Mutating a nanobody against a CARD domain-containing protein

The target is a CARD domain-containing protein from Salarias fasciatus: MQAKKKLLSVRKDFIDRVSSSVVKELLDILLQREVINFNEKGQIQAKQQDRDVSEALIDMVLMKGEPACRIMTDAFCKLDRYLSADLKLT

The starting nanobody, numbered sequentially along its chain: QVQLQESGGGSVQAGGSLTLSCAASGYTSSFFSMGWFRQAPGKENEGVAAIYPSIGTTTYADSVKGRFTISRDNAKDTVYLRMNSLKPEDTAIYYCASEGFDLFSSEDWDYWGQGTQVTVSS

This is the structural model for those sequences.
Amino acid sequence: MQAKKKLLSVRKDFIDRVSSSVVKELLDILLQREVINFNEKGQIQAKQQDRDVSEALIDMVLMKGEPACRIMTDAFCKLDRYLSADLKLT
Amino acid sequence: QVQLQESGGGSVQAGGSLTLSCAASGYTSSFFSMGWFRQAPGKENEGVAAIYPSIGTTTYADSVKGRFTISRDNAKDTVYLRMNSLKPEDTAIYYCASEGFDLFSSEDWDYWGQGTQVTVSS
């Protein structure tokens, strides 16, 4: 199953259920892995509400394509094993 | 209750222009995505264009790139589709949709308007 299809299938649940601490860690990993750059991370983090930050994060990754989605999916599964399992990403 | 209302459909000759609008109501936030889909007679629903305020970007189907422009007035929760250089194959019912991402999957979009007819004669 393609990582982009998996992330798309869980997009709404991710936005609704992910914690702000996991989102902050995902942003750091995605920056380190060069999925996003400093400007993009700043734009995502500048959103006023946690839900908007989560939405901007997953939407940017989805827009960047399959390799970005694979990196995010793998990182998310390691950072939040319960939510990722509940969403059937593992 | 979320509601979407399209307007601006009509008949135009090939090469002409038309602008569709879609007003969204029932939202408390301006950061929801909006998009346009179309369905021609005997064909499946296909994505045309979408705007994603979450990441400040737009996407377009290849068949309309360079001819159509999606834009949004966040103060009014209204999205527009400016259609230039219209062709007979653009003839379809155009639907506004919200809270989706994937232009290639209409099932990914939660809310839909009733549609507005666009007819392009040769």

All structures and changes in binding described here come from computation, not experiment.

1. Problem: Binder Ser30, in CDR1, has no steady target contact. What does p.Ser30His do? Solution: It is predicted to strengthen binding greatly, and the mutant becomes the template, the best design so far. His30 forms a backbone hydrogen bond with target Arg11, and the pose shifts. Binder Phe32 now covers target Leu8, Arg11, Asp59, Leu62 and Met63, the patch Phe101 held before, so the gain may owe much to this rearrangement.

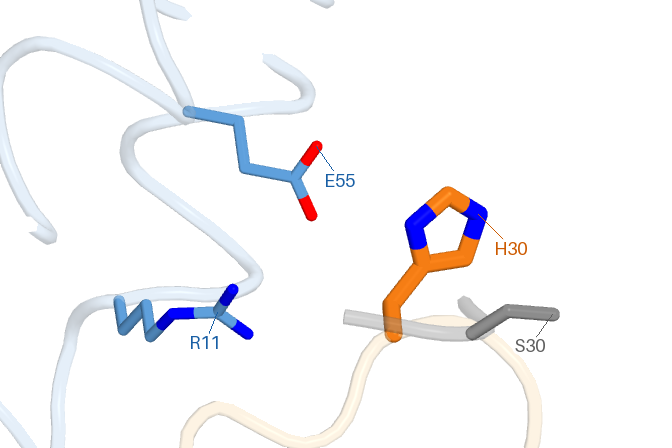
p.Ser30His near target Arg11 and Glu55, with the old binder overlaid on the new pose, the old side chain gray, the new one orange and target residues blue. Only one of the repeated predictions is pictured each time, with dashes for its possible hydrogen bonds; the discussion ignores those that don't recur across predictions.

2. Problem: Binder Ser29 lacks steady contacts, while Ile55 in CDR2 rests on target Asp59 and Met63. How does p.Ser29Tyr with p.Ile55Leu fare? Solution: Predicted binding is much weaker. The nanobody cannot be placed reliably, and this trial alone cannot separate the mutations.

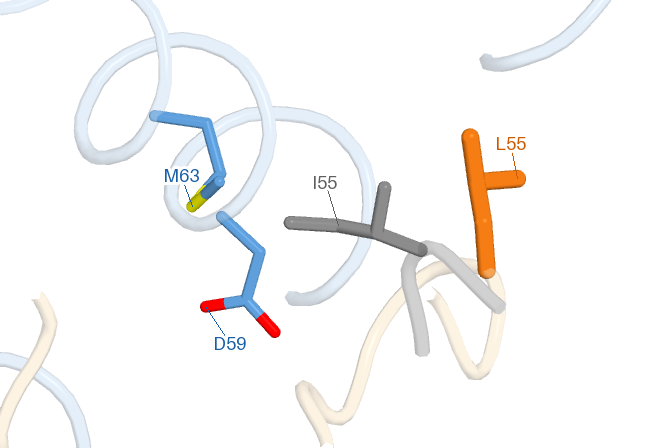
p.Ile55Leu, overlaid on the template pose, with target Asp59 and Met63.

3. Problem: Binder Tyr27 has no steady contact, Phe32 covers the target's Leu8–Leu62–Met63 patch, Ile55 meets Asp59 and Met63, and Phe101 in CDR3 lies against target Lys4, Lys5, Leu8 and Leu62. What follows from p.Tyr27Gln, p.Phe32Trp, p.Ile55Leu and p.Phe101Leu? Solution: The mutant ranks far worse, with no dependable pose. Altering both phenylalanines may disrupt the hydrophobic packing, though no mutation is isolated.

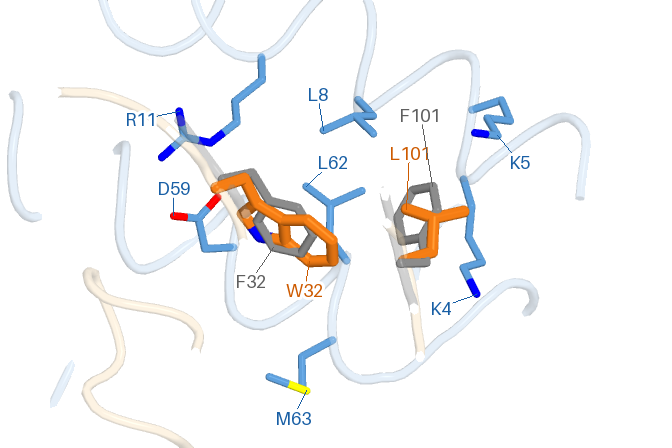
p.Phe32Trp and p.Phe101Leu with target Lys4, Lys5, Leu8, Arg11, Asp59, Leu62 and Met63.

4. Problem: What about p.Ile55Leu alone, at the binder position touching target Asp59 and Met63? Solution: It is predicted to bind far more weakly, and its placement is uncertain. Leucine branches one carbon farther from the backbone, a shape that may fit poorly in this template. This mutation could suffice to explain trials 2 and 3.

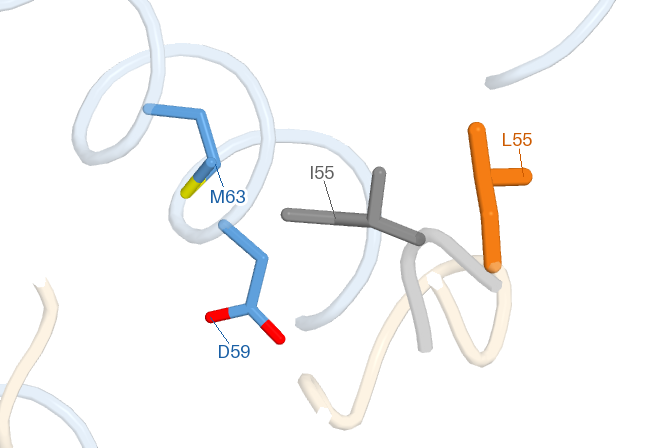
p.Ile55Leu alone, overlaid on the template pose, beside target Asp59 and Met63.

5. Problem: Binder Ser54 touches target Glu55 and hydrogen-bonds to Asp59, while Phe32, Ile55 and Phe101 pack as before. How do p.Phe32Leu, p.Ser54Asp, p.Ile55Pro and p.Phe101Met perform together? Solution: The result is far inferior by the score, and no trustworthy pose emerges. Aspartate may be repelled by those acidic target residues, but lost aromatic packing is equally plausible.

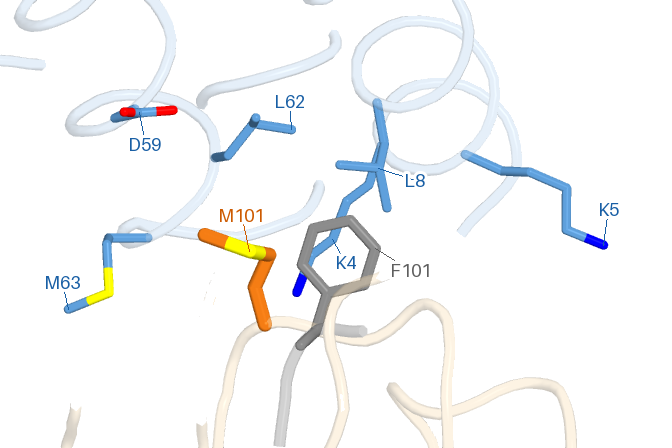
p.Phe101Met with target Lys4, Lys5, Leu8, Asp59, Leu62 and Met63.

6. Problem: Binder Tyr27 has no steady partner, and Phe101 touches target Lys4, Lys5, Leu8 and Leu62. What is the effect of p.Tyr27Asp with p.Phe101Tyr? Solution: The pair is predicted to weaken binding greatly. Tyr101 keeps the lysines but loses both leucines, perhaps because its hydroxyl suits that nonpolar surface poorly. Asp27 makes no steady contact but could affect the loop's shape.

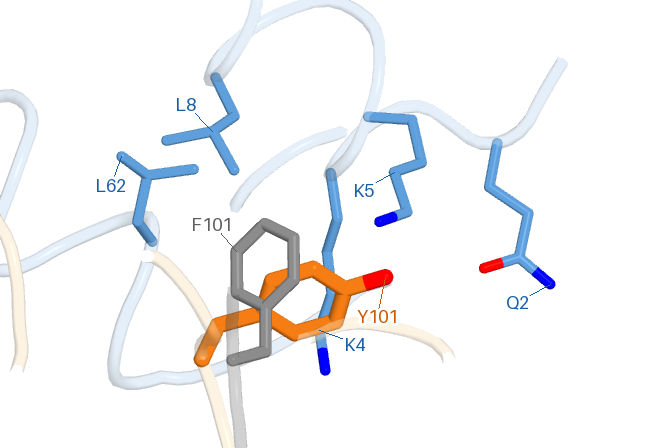
p.Phe101Tyr with target Gln2, Lys4, Lys5, Leu8 and Leu62.

7. Problem: Binder Phe32 sits on the target's hydrophobic patch, and Tyr52 in CDR2 leans on target Met63. Where do p.Phe32Tyr and p.Tyr52Leu rank? Solution: They rank worse, and the pose shifts. Tyr32 has no steady contact, Leu52 only grazes Met63, and binder Phe101 trades Leu8 for Met63. Burying a hydroxyl at position 32 may be costly, although the smaller Leu52 could contribute.

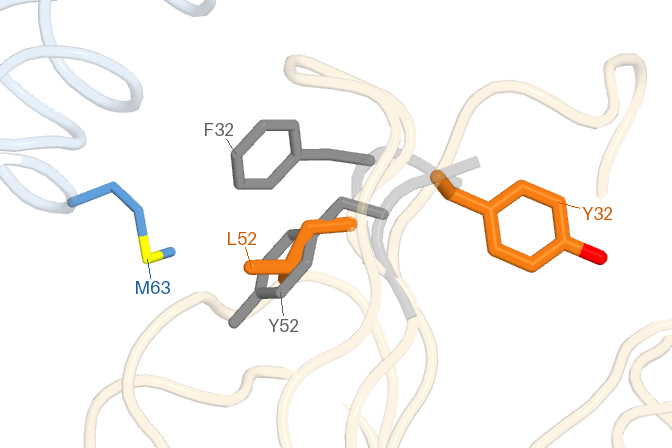
p.Phe32Tyr and p.Tyr52Leu with target Met63, the old binder overlaid on the new pose.

8. Problem: Binder Phe32 and Tyr52 share target Met63, while Thr57 and Trp109 lack steady contacts. What comes of p.Phe32Ile, p.Tyr52Phe, p.Thr57Ile and p.Trp109Tyr? Solution: Predicted binding is much weaker. Phe52 keeps Met63, Ile57 gains target Met60 and Met63, and Tyr109 stays uninvolved. Ile32 retains only Arg11, suggesting that the added packing cannot replace the lost ring.

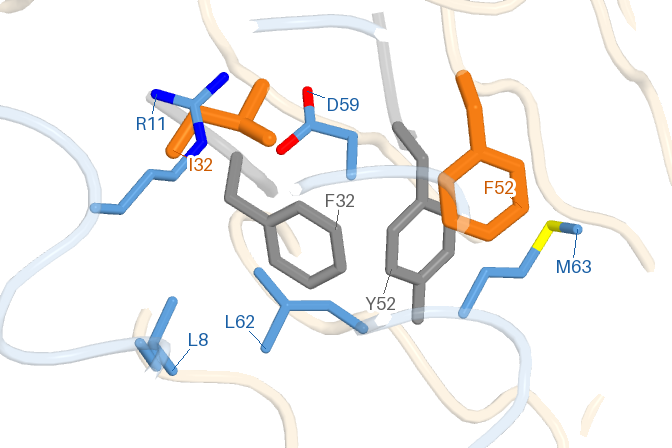
p.Phe32Ile and p.Tyr52Phe with target Leu8, Arg11, Asp59, Leu62 and Met63.

9. Problem: Binder Ser29 and Trp109 have no steady contacts, Phe31 grazes target Arg11, and Ile55 meets Asp59 and Met63. How do p.Ser29Tyr, p.Phe31Pro, p.Ile55Leu and p.Trp109Tyr fare? Solution: This mutant is predicted to bind more tightly and becomes the template. Tyr29 lies against target Ile15, Asp16 and Arg51, hydrogen-bonding to the last two. Leu55 adds target Ala56 and Met60, and binder Thr57 reaches Met63. Pro31 still only grazes Arg11, and Tyr109 has no steady contact. Since Tyr29 with Leu55 ranks far worse in trial 2, the difference lies in Pro31, Tyr109 or both, perhaps through proline stiffening CDR1.

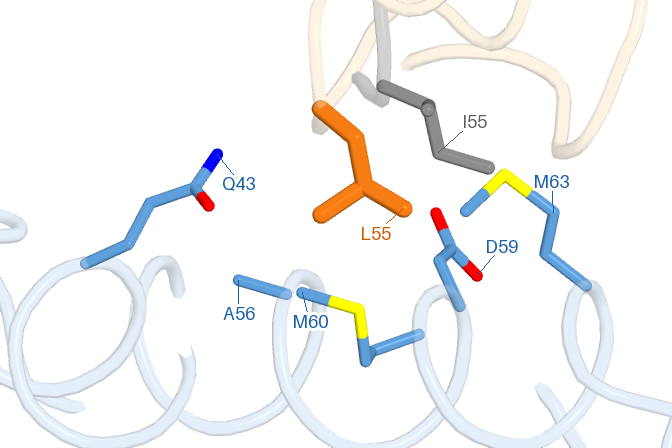
p.Ile55Leu with target Gln43, Ala56, Asp59, Met60 and Met63.

10. Problem: Binder Pro31 only brushes target Arg11. What does p.Pro31Thr do? Solution: It ranks far worse. Thr31 hydrogen-bonds to target Glu55, and binder Asp102 and Asp108 form salt bridges with target Lys4. However, the pose shifts, Tyr29 loses its packing on Arg51, and His30 loses hydrogen bonds to Arg11 and Glu55. Proline probably holds its neighbors in place.

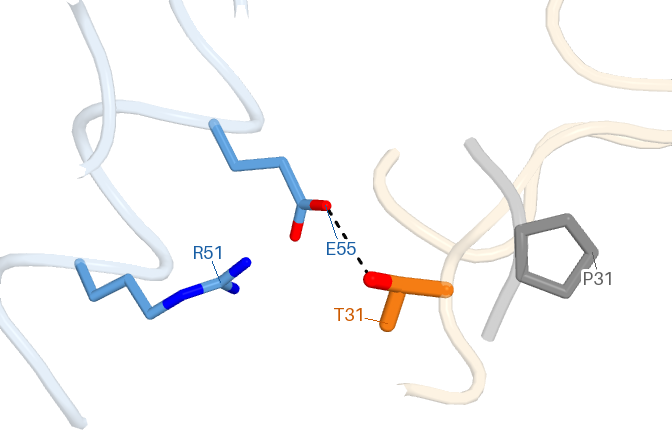
p.Pro31Thr with target Arg51 and Glu55, the old binder overlaid on the new pose.

11. Problem: Binder Tyr29 engages target Ile15, Asp16 and Arg51, and Phe101 covers Lys4, Lys5, Leu8 and Leu62. What happens with p.Tyr29Leu and p.Phe101Leu? Solution: They are predicted to weaken binding greatly. Leu29, with no hydroxyl for hydrogen bonding, has no steady contact, and Leu101 keeps only Lys4 and Leu8. Either loss of aromatic reach could be responsible.

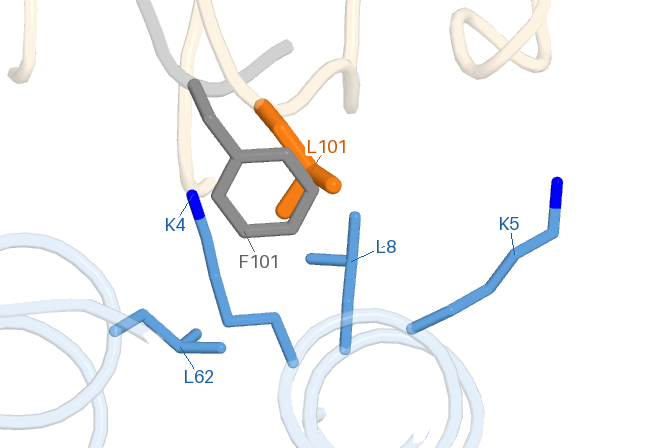
p.Phe101Leu with target Lys4, Lys5, Leu8 and Leu62.

12. Problem: How does p.Pro31Ile fare, at the binder position that grazes target Arg11? Solution: It is far inferior by the score and yields no reliable pose. Polar and nonpolar replacements both rank far below proline, which suggests that its backbone constraint is what matters.

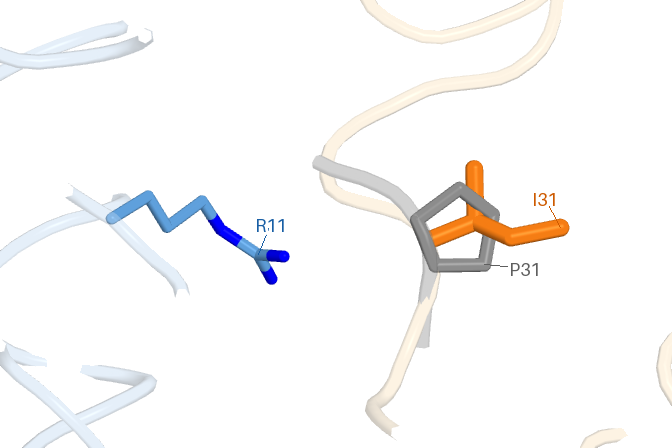
p.Pro31Ile, overlaid on the template pose, with target Arg11.

13. Problem: Binder Ser54 hydrogen-bonds to target Lys47 and Asp59, Leu55 covers Ala56, Asp59, Met60 and Met63, Glu99 brushes Leu8, and Phe101 holds the site around Leu8. What follows from p.Ser54Asp, p.Leu55Phe, p.Glu99Leu and p.Phe101Leu? Solution: The mutant is predicted to bind far more weakly and cannot be positioned with confidence. Repulsion at 54, crowding at 55 and lost packing at 101 are all possible causes.

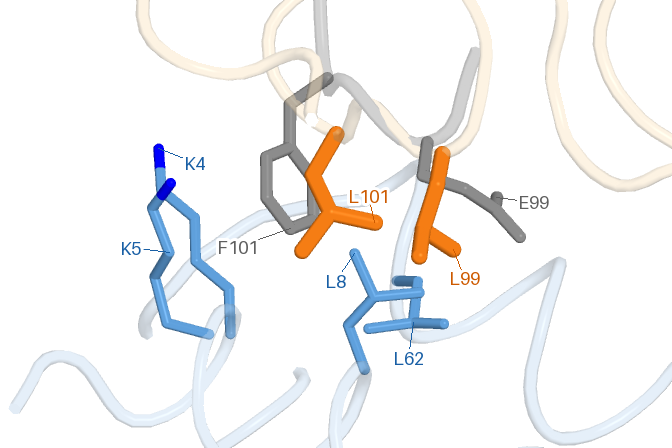
p.Phe101Leu and p.Glu99Leu, overlaid on the template pose, with target Lys4, Lys5, Leu8 and Leu62.

14. Problem: In CDR3, binder Ser106 has no steady contact, and Asp108 forms a salt bridge with target Lys5. What is the effect of p.Ser106Pro with p.Asp108Glu? Solution: Predicted binding is stronger, and this becomes the template. Glu108 bridges to Lys4 while still packing against Lys5, and binder Thr28 gains target Lys12. The longer acid may reach the lysines better, or Pro106, itself without steady contacts, may stabilize the loop.

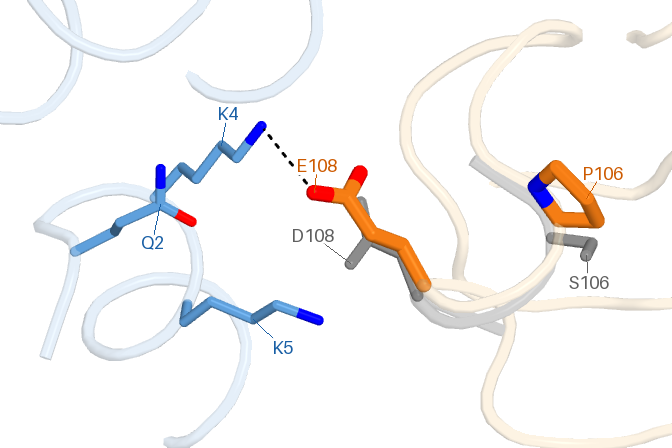
p.Asp108Glu and p.Ser106Pro with target Gln2, Lys4 and Lys5.

15. Problem: Binder Ser54 touches target Glu55 and hydrogen-bonds to Asp59 and, through a backbone bond, Lys47. What does p.Ser54Trp do? Solution: It ranks far worse, with no credible pose. Tryptophan removes the hydroxyl and is probably too bulky for this polar site.

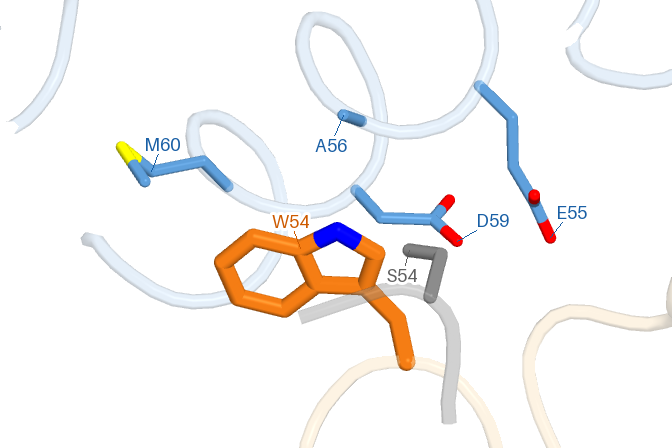
p.Ser54Trp with target Glu55, Ala56, Asp59 and Met60.

16. Problem: Binder Asp110 only skims target Leu8. How does the charge reversal p.Asp110Lys fare? Solution: Predicted binding is essentially unchanged, and the template stays. Lys110 has no steady contact, so charge seems to matter little at this peripheral position.

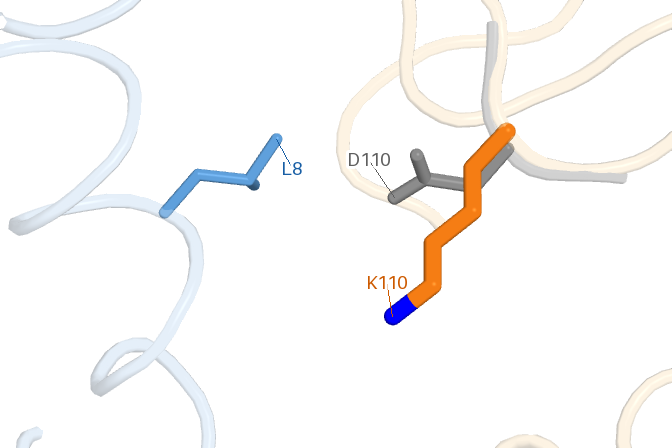
p.Asp110Lys with target Leu8.

17. Problem: Neither binder Leu103 nor Glu107 touches the target steadily. What comes of p.Leu103Pro with p.Glu107Ser? Solution: The pair is predicted to weaken binding. Neither new residue gains a contact, so the contacts offer no explanation, though CDR3 may change shape.

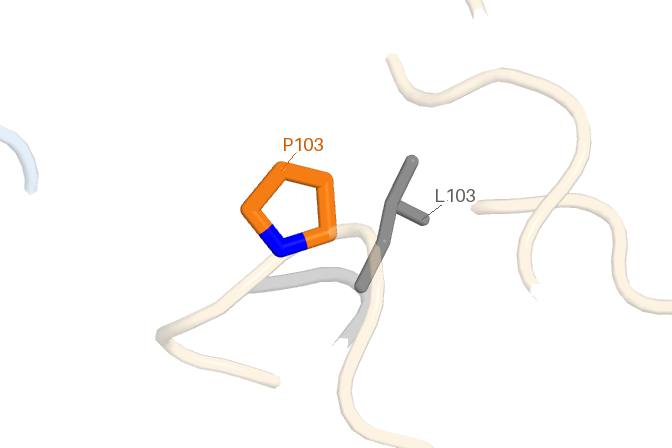
p.Leu103Pro, with no target residue close enough to be drawn.

The best design overall comes from trial 14. It carries p.Ser29Tyr, p.Ser30His, p.Phe31Pro, p.Ile55Leu, p.Ser106Pro, p.Asp108Glu and p.Trp109Tyr, ranks far better than the starting nanobody, and has a confidently predicted interface.

Its sequence: QVQLQESGGGSVQAGGSLTLSCAASGYTYHPFSMGWFRQAPGKENEGVAAIYPSLGTTTYADSVKGRFTISRDNAKDTVYLRMNSLKPEDTAIYYCASEGFDLFSPEEYDYWGQGTQVTVSS

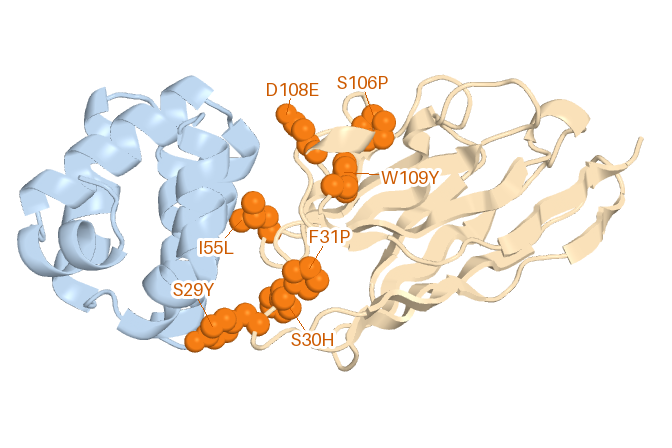
The final complex, with the target pale blue, the binder pale orange and side chains that differ from the start as orange spheres.

What does this target want from a binder? The predictions favor phenylalanine at binder positions 32 and 101, covering the helical surface around target Leu8, Leu62 and Met63, though neither position is ever mutated alone. In CDR1 they favor Tyr29 against target Ile15, Asp16 and Arg51, His30 hydrogen-bonding to Arg11 and Glu55, and a rigid Pro31. In CDR2 they favor small, polar Ser54 beside target Asp59, with Tyr52 and an aliphatic residue at 55 on Met63. Leucine suits position 55 only in the design combining Tyr29, Pro31 and Tyr109. In CDR3, Glu108 facing target Lys4 and Lys5 is favored together with Pro106.

The predictions argue against replacing Pro31 with threonine or isoleucine, against tryptophan at 54, and against combinations that put aspartate at 54 or shrink, enlarge or hydroxylate the rings at 32 and 101.